The binder covered a surface of an exonuclease domain-containing protein formed mainly by a helix and the loop that follows it, together with nearby strands bearing acidic side chains. The binder was an antibody Fv, modified in steps of one or more swaps. Each step was compared with the reference, the best design up to that point. All structures and outcomes described here were predicted computationally, and none was measured in an experiment.

Target sequence: MDFCAIDFETATHERHSACELGICVVENSQIVSTKTWLIKPPSFPYFNQRNIDVHGILPNDVKDAPTFDEIWYEVQEMMYGNLMIAHNASFDAGVLRSCLDYYGMFKPNLNYLCSIQVAKNPGIIFLNMV

Starting design: VH: EVQLQESGPSLVKPSQTLSLTCSVTGDSIINGARSWIRKFPGNKLEYMGYIRRNGRTYYHPSLKSRISITRDTSKNQHYLQLSSVTTEDTATYYCANFLLDYWGEGTLVTVSA VL: DIVLTQSPATLSVTPGDSVSLSCRASQSVDKSLHWYQQKSHESPRLLIKYATQRVSGIPSRFSGSGSGTDFTLSINSVETEDFGMYFCQQSYERPFTFGGGTKLEIK

Structure prediction before any mutation:
Amino acid sequence: MDFCAIDFETATHERHSACELGICVVENSQIVSTKTWLIKPPSFPYFNQRNIDVHGILPNDVKDAPTFDEIWYEVQEMMYGNLMIAHNASFDAGVLRSCLDYYGMFKPNLNYLCSIQVAKNPGIIFLNMV
Amino acid sequence: EVQLQESGPSLVKPSQTLSLTCSVTGDSIINGARSWIRKFPGNKLEYMGYIRRNGRTYYHPSLKSRISITRDTSKNQHYLQLSSVTTEDTATYYCANFLLDYWGEGTLVTVSA
Amino acid sequence: DIVLTQSPATLSVTPGDSVSLSCRASQSVDKSLHWYQQKSHESPRLLIKYATQRVSGIPSRFSGSGSGTDFTLSINSVETEDFGMYFCQQSYERPFTFGGGTKLEIK
Repeated sequence: MDFCAIDFETATHERHSACELGICVVENSQIVSTKTWLIKPPSFPYFNQRNIDVHGILPNDVKDAPTFDEIWYEVQEMMYGNLMIAHNASFDAGVLRSCLDYYGMFKPNLNYLCSIQVAKNPGIIFLNMV
Repeated sequence: EVQLQESGPSLVKPSQTLSLTCSVTGDSIINGARSWIRKFPGNKLEYMGYIRRNGRTYYHPSLKSRISITRDTSKNQHYLQLSSVTTEDTATYYCANFLLDYWGEGTLVTVSA
Repeated sequence: DIVLTQSPATLSVTPGDSVSLSCRASQSVDKSLHWYQQKSHESPRLLIKYATQRVSGIPSRFSGSGSGTDFTLSINSVETEDFGMYFCQQSYERPFTFGGGTKLEIK
């Protein structure tokens, strides 16, 4: 089974405020690649306190991080041809769409499965383990 | 409603590994980062480190070579391991969430020959 | 590492007095400064987060102020239950650090 799992963290309530992206690529039911990017959100240096409290990422962690548009090429290469499974499919899809919109970038077609629904079907689960 | 409880040995010999468990009820440990703090004799507090909901860890630099924070989400537990302990590691150990608004009861661990 | 210096080390008061506890950071921590109370044989209890935000369930006689390097916890009309240790803690940058504490005791 081949797929690509993603998980975003955001700095604010704005969907384009991605501050971290994790990707895990699975081929033949084996993890073949993982990568995490810290991302400088458009709101930098501002982070909502509630977001910090949840994910533990501080504004200073991303001061030298690339912006989303600067990592997008590498992200696209990892997603190439793979089914996407998100930890929270509505949230992660919304963040991705909003980031692409914010930087005026082309939105590829992606298939999403919610990791919560995947956990009810235990044969296909990776997001909470990355 | 949220409750955290530390468990583990109260006495550990020098050079051994200190192993503690935090059992959490009323909340899932994947909902946020989870922390370990210790209080030395003399009221000095140290933020030892935390594990994020994605499994990435951050450790105090002075402990980096000796500390491991892990978790088991199916048991709703997170763990502290501190290797090569000395008498200077004698402290009350607490588990907490990242913001430290929920604390365990604390467990005194004495390191002595 | 950011050093937090709390003063005074001990504060002796009569119930009903109003008090101020000081926490000074060795460099700016912006508003990422939190206040805790710890009574004998109890775990710490978060009182104030992010310099000024009183946590739900904490009595209104507790308030926090400050930003940058100088922070104050104020207790208006100290009650007998308020005696104990008070700590400040910064979460601005790792490693996160605590102050040395102020003991609030009955005269």

Residues are numbered sequentially along each chain, not by an antibody scheme. Binder residues are marked VH or VL, and unmarked residues belong to the target. In the starting model, VH Arg52 and VH Arg53 formed salt bridges with Glu20 and Glu9, respectively, while VH Phe98 lay against Ile52, Asp53 and Gly56. The light chain reached Gln49, Asp53, Gly56, Leu58 and Asp61.

The first step, VH R56Y/L99H, decreased predicted affinity. In CDR-H2, VH Arg56 had only grazed Glu20, whereas the tyrosine rested on Thr36 and hydrogen-bonded to it. In CDR-H3, VH His99 kept the leucine's contact with Asp53 and added a hydrogen bond. These added contacts did not explain the decrease, which could not be assigned to either swap. The starting design remained the reference.

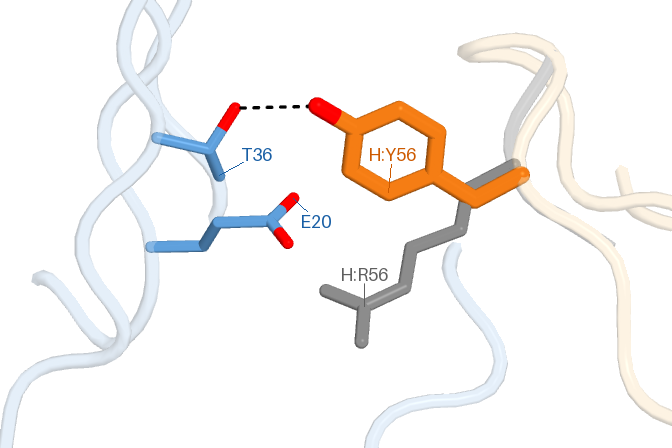
VH R56Y is shown with the old side chain in gray, the new one in orange, and target residues Glu20 and Thr36 in blue. These views use one predicted model apiece and draw its polar contacts as dashes; the description keeps to bonds found in a majority of the models.

With VH G32I, predicted affinity was essentially unchanged. The CDR-H1 glycine had scarcely reached Val54, and isoleucine supplied a side chain that packed against it. This extra hydrophobic contact with the helix apparently added little, and the swap was not kept.

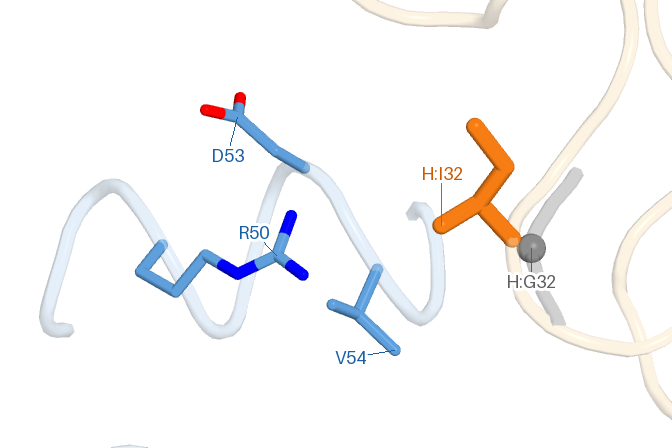
VH G32I is shown with target residues Arg50, Asp53 and Val54.

After VH N54W/F98R, the modelled interface deteriorated sharply. VH Asn54 had hydrogen-bonded to Glu20; the tryptophan instead lay across Asp7, Gly22, Ile23 and Thr36. VH Arg98 replaced the aromatic packing with a salt bridge to Asp53 and hydrogen bonds to the backbone of Ile52 and Asp53. The binder shifted on the target, and although VH Arg53 gained a salt bridge to Asp7, it left Val54, and VH Arg52 lost its bond to the His55 backbone. Either swap could have caused the disturbance, and both were discarded.

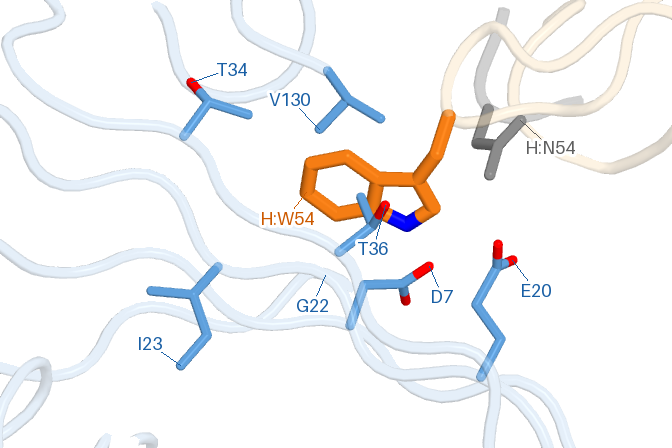
VH N54W is shown with target residues including Asp7, Glu20, Gly22, Ile23 and Thr36.

VL R94L left predicted affinity about where it was. The CDR-L3 arginine had bonded to the Gly56 backbone, leaned on Leu58 and paired with Asp61, whereas leucine only brushed Leu58. Elsewhere, VH Ala33 gained backbone hydrogen bonds with Asp53 and Val54, and VH Asn97 replaced VL Tyr50 as a hydrogen-bond partner of Asp53. Gains and losses may have cancelled, and the reference was retained.

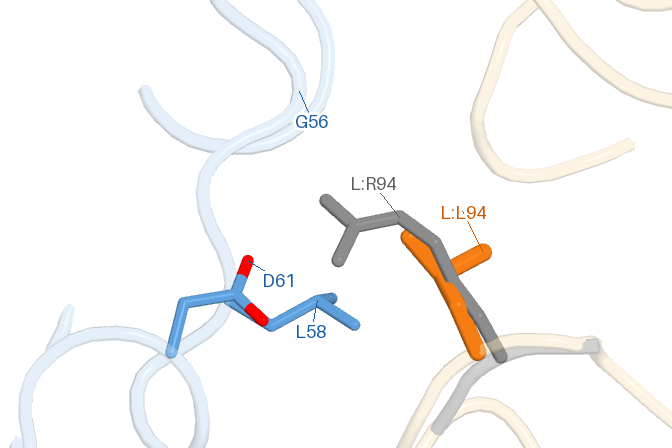
VL R94L is shown with target residues Gly56, Leu58 and Asp61.

VH F98R, made on its own, caused a large decrease in predicted affinity. The arginine formed a salt bridge with Asp53 but gave up the ring's packing against Ile52, Asp53 and Gly56. A complementary charge thus seemed a poor substitute for a flat, nonpolar face at the end of the helix. The swap was rejected, and it may also have been enough to account for the earlier result with VH N54W/F98R.

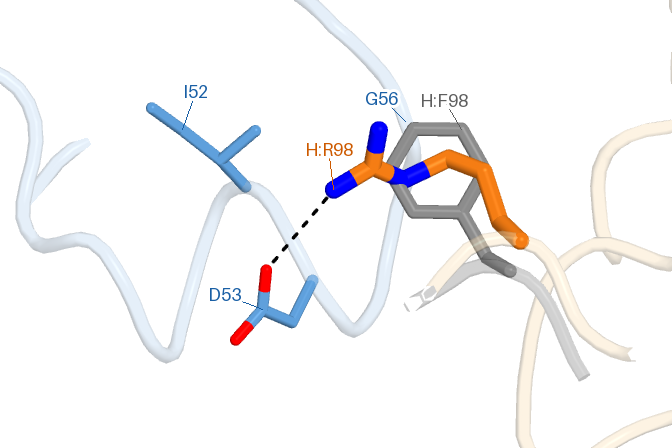
VH F98R is shown with target residues Ile52, Asp53 and Gly56.

The next step, VH I30T, made no appreciable difference to predicted affinity. Neither side chain at this CDR-H1 position held a persistent contact with the target. A salt bridge appeared between VH Arg56 and Glu20 without evident benefit, and the starting design was still the reference.

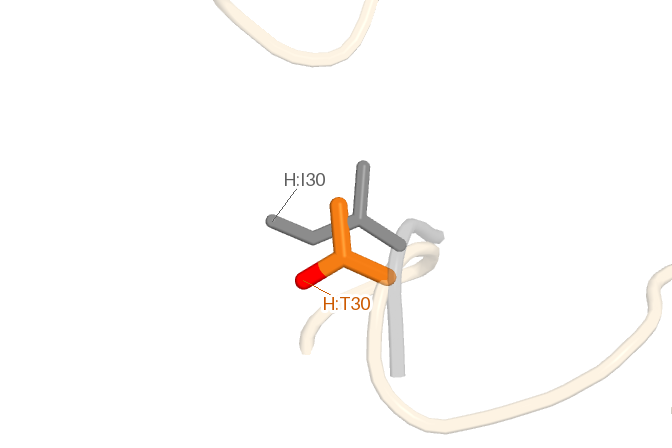
VH I30T is shown, with no target residue near enough to be drawn.

With VH G55L/D101T, the modelled interface improved. VH Gly55 had made no lasting contact, but the leucine extended from CDR-H2 to Leu127, near the target's C-terminus. VH position 101 engaged the target neither before nor after. The hydrogen bonds from VH Ala33 to Asp53 and Val54 and from VH Asn97 to Asp53 appeared again, while those from VH Tyr50 to Gly56, VH Asn54 to Glu20 and VL Tyr50 to Asp53 were lost. The new hydrophobic contact was a plausible contributor, but an indirect effect of the threonine on CDR-H3 could not be excluded. Both swaps were carried into the new reference.

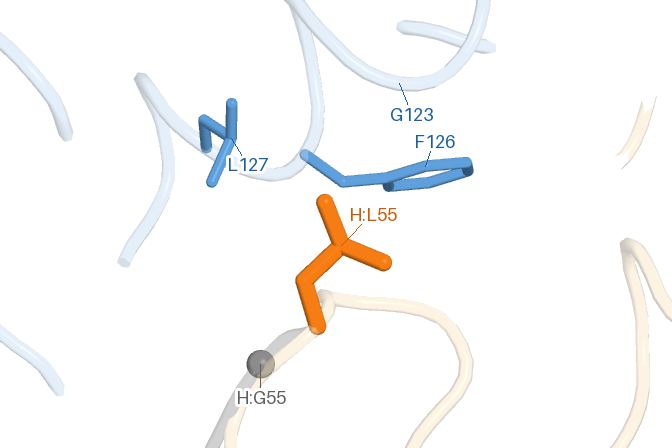
VH G55L is shown with target residues Gly123, Phe126 and Leu127.

On this background, VH F98S decreased predicted affinity steeply. The phenylalanine had covered Ile52, Asp53 and Gly56, with its backbone bonded to Asp53. The serine variant could not be placed reliably on the target, so its contacts could not be read, and it was dropped. Taken with the arginine result, this suggested a need for nonpolar bulk that neither a small polar nor a long charged side chain supplied.

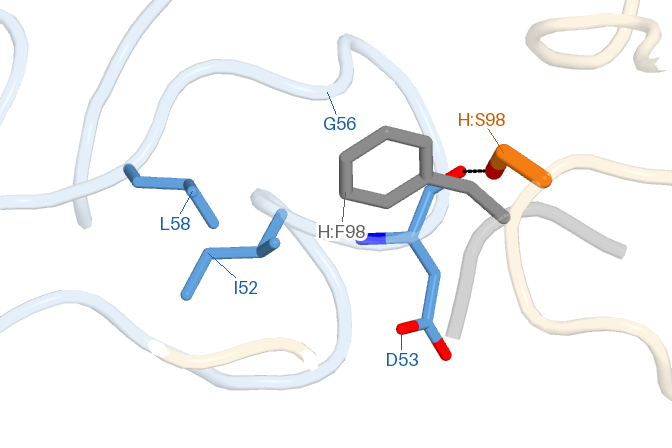
VH F98S is shown with target residues Ile52, Asp53, Gly56 and Leu58.

When VH L55G/VL R94K was introduced, the modelled interface deteriorated markedly. Restoring glycine removed the contact with Leu127. The lysine preserved the arginine's bonds to Gly56 and Asp61 and also touched Leu58. Elsewhere, VH Ala33, VH Asn97 and VH Phe98 each lost a hydrogen bond to the helix, although VH Tyr50 bonded to Gly56 and VH Arg56 paired with Glu20. The conservative nature of the lysine swap made loss of the leucine the likelier cause, but the two were not separated. The reference stood.

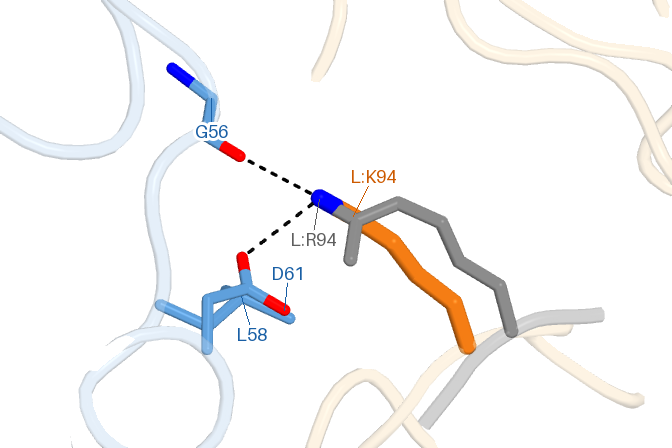
VL R94K is shown with target residues Gly56, Leu58 and Asp61.

VL Y50N had little effect on predicted affinity. The CDR-L2 tyrosine had rested against Gln49, which the shorter asparagine hardly reached, and VL Lys49 and VL Gln53 also lost their hydrogen bonds to that residue. Contacts with Gln49 therefore appeared to contribute little. The tyrosine was retained.

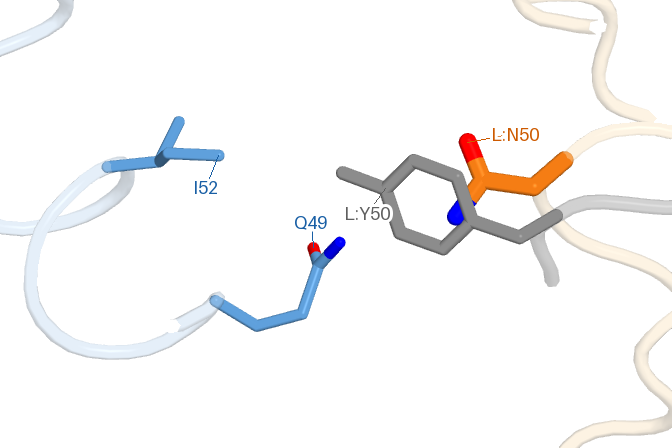
VL Y50N is shown with target residues Gln49 and Ile52.

VL R94L was then repeated in the presence of VH G55L/D101T, and predicted affinity increased. The bonds to Gly56 and Asp61 were again lost, and the leucine again made only glancing contact with Leu58. This time, however, VH Tyr50 settled against Gly56 and bonded to its backbone, and VH Phe98 extended its packing to Leu58, while VL Tyr92 lost a backbone bond to Asn60. The benefit was probably indirect, with removal of the arginine letting heavy-chain aromatics fit the target loop more closely. A swap that had been neutral in the starting design thus became part of the reference.

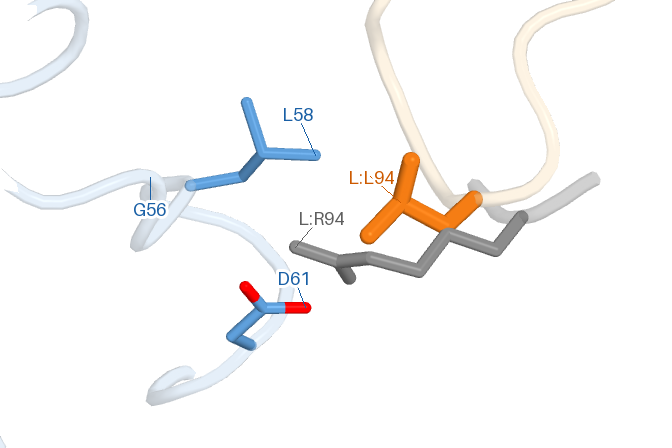
VL R94L is shown with Gly56, Leu58 and Asp61 of the target.

VH R52K/VL Y50R greatly decreased predicted affinity. VH Arg52 had paired with Glu20, bonded to the His55 backbone and lain against Ile57; lysine kept only marginal contact with them. VL Arg50 packed against Gln49 much as the tyrosine had. VH Tyr50 also lost its hold on Gly56, and VH Arg56 its hydrogen bond to Thr36. Since VL position 50 had tolerated asparagine, the more probable cause was loss of the VH Arg52 guanidinium group, which can bridge several acceptors, although neither swap was tested alone. Both were rejected.

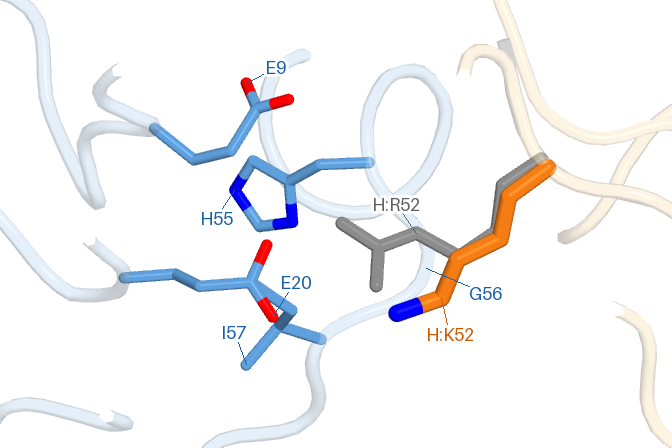
VH R52K is shown with target residues Glu9, Glu20, His55, Gly56 and Ile57.

With VH R53W, the modelled interface deteriorated severely. The arginine had formed a salt bridge with Glu9 while resting on Val54, and no dependable binding arrangement emerged for the tryptophan variant. Loss of the charge, the bulk of the rigid ring, or both may have been responsible. The arginine stayed.

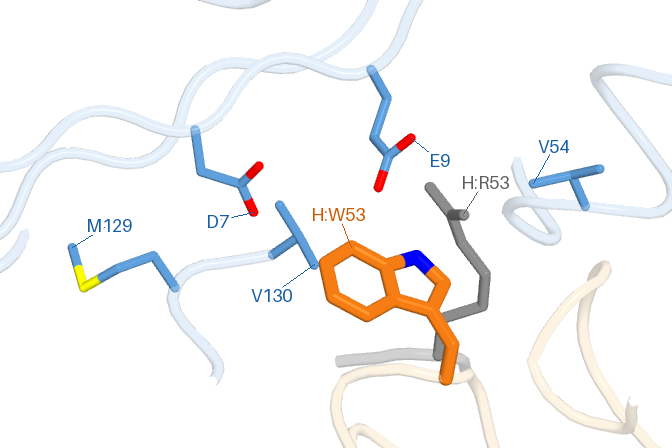
VH R53W is shown superimposed on the reference pose, with target residues Asp7, Glu9, Val54, Met129 and Val130.

After VL Y92K, predicted affinity remained much the same. The CDR-L3 tyrosine had both packed against Asn60 and hydrogen-bonded to it, and lysine kept only the packing. That hydrogen bond seemed dispensable, but the swap offered no advantage and was not adopted.

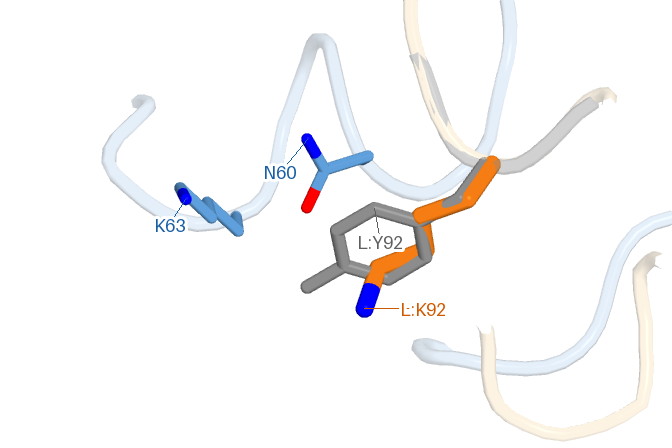
VL Y92K is shown with target residues Asn60 and Lys63.

The best design overall carried VH G55L/D101T and VL R94L. Its predicted affinity was far higher than that of the starting design, and its interface was modelled with confidence.

Final design: VH: EVQLQESGPSLVKPSQTLSLTCSVTGDSIINGARSWIRKFPGNKLEYMGYIRRNLRTYYHPSLKSRISITRDTSKNQHYLQLSSVTTEDTATYYCANFLLTYWGEGTLVTVSA VL: DIVLTQSPATLSVTPGDSVSLSCRASQSVDKSLHWYQQKSHESPRLLIKYATQRVSGIPSRFSGSGSGTDFTLSINSVETEDFGMYFCQQSYELPFTFGGGTKLEIK

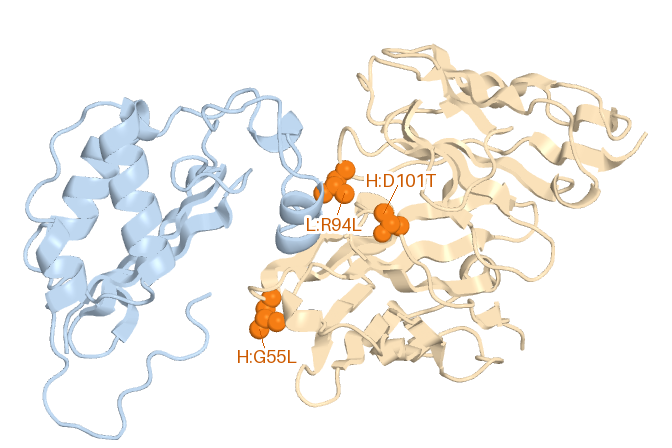
The final complex is shown with the target in pale blue, the binder in pale orange, and side chains that differ from the start as orange spheres.

Overall, the predictions favored a binder that covered the target from Ile52 to Leu58 with aromatic side chains and met the neighboring glutamates with arginines. The apparent core was VH Phe98 at the junction of helix and loop, VH Arg53 at Glu9 and, on less direct evidence, VH Arg52 at Glu20, supported by hydrogen bonds from VH Ala33, VH Tyr50 and VH Asn97. Leucine at VH 55 together with threonine at VH 101 was preferred, although the Leu127 contact was not a steady feature of the final model, and on that background leucine was preferred to arginine at VL 94. VH positions 30 and 32 and VL positions 50 and 92 tolerated the single swaps tried without gain. The predictions argued against polar or charged replacements for VH Phe98, against giving up either glutamate-binding arginine, and against assuming that an added hydrogen bond or salt bridge would make up for lost packing.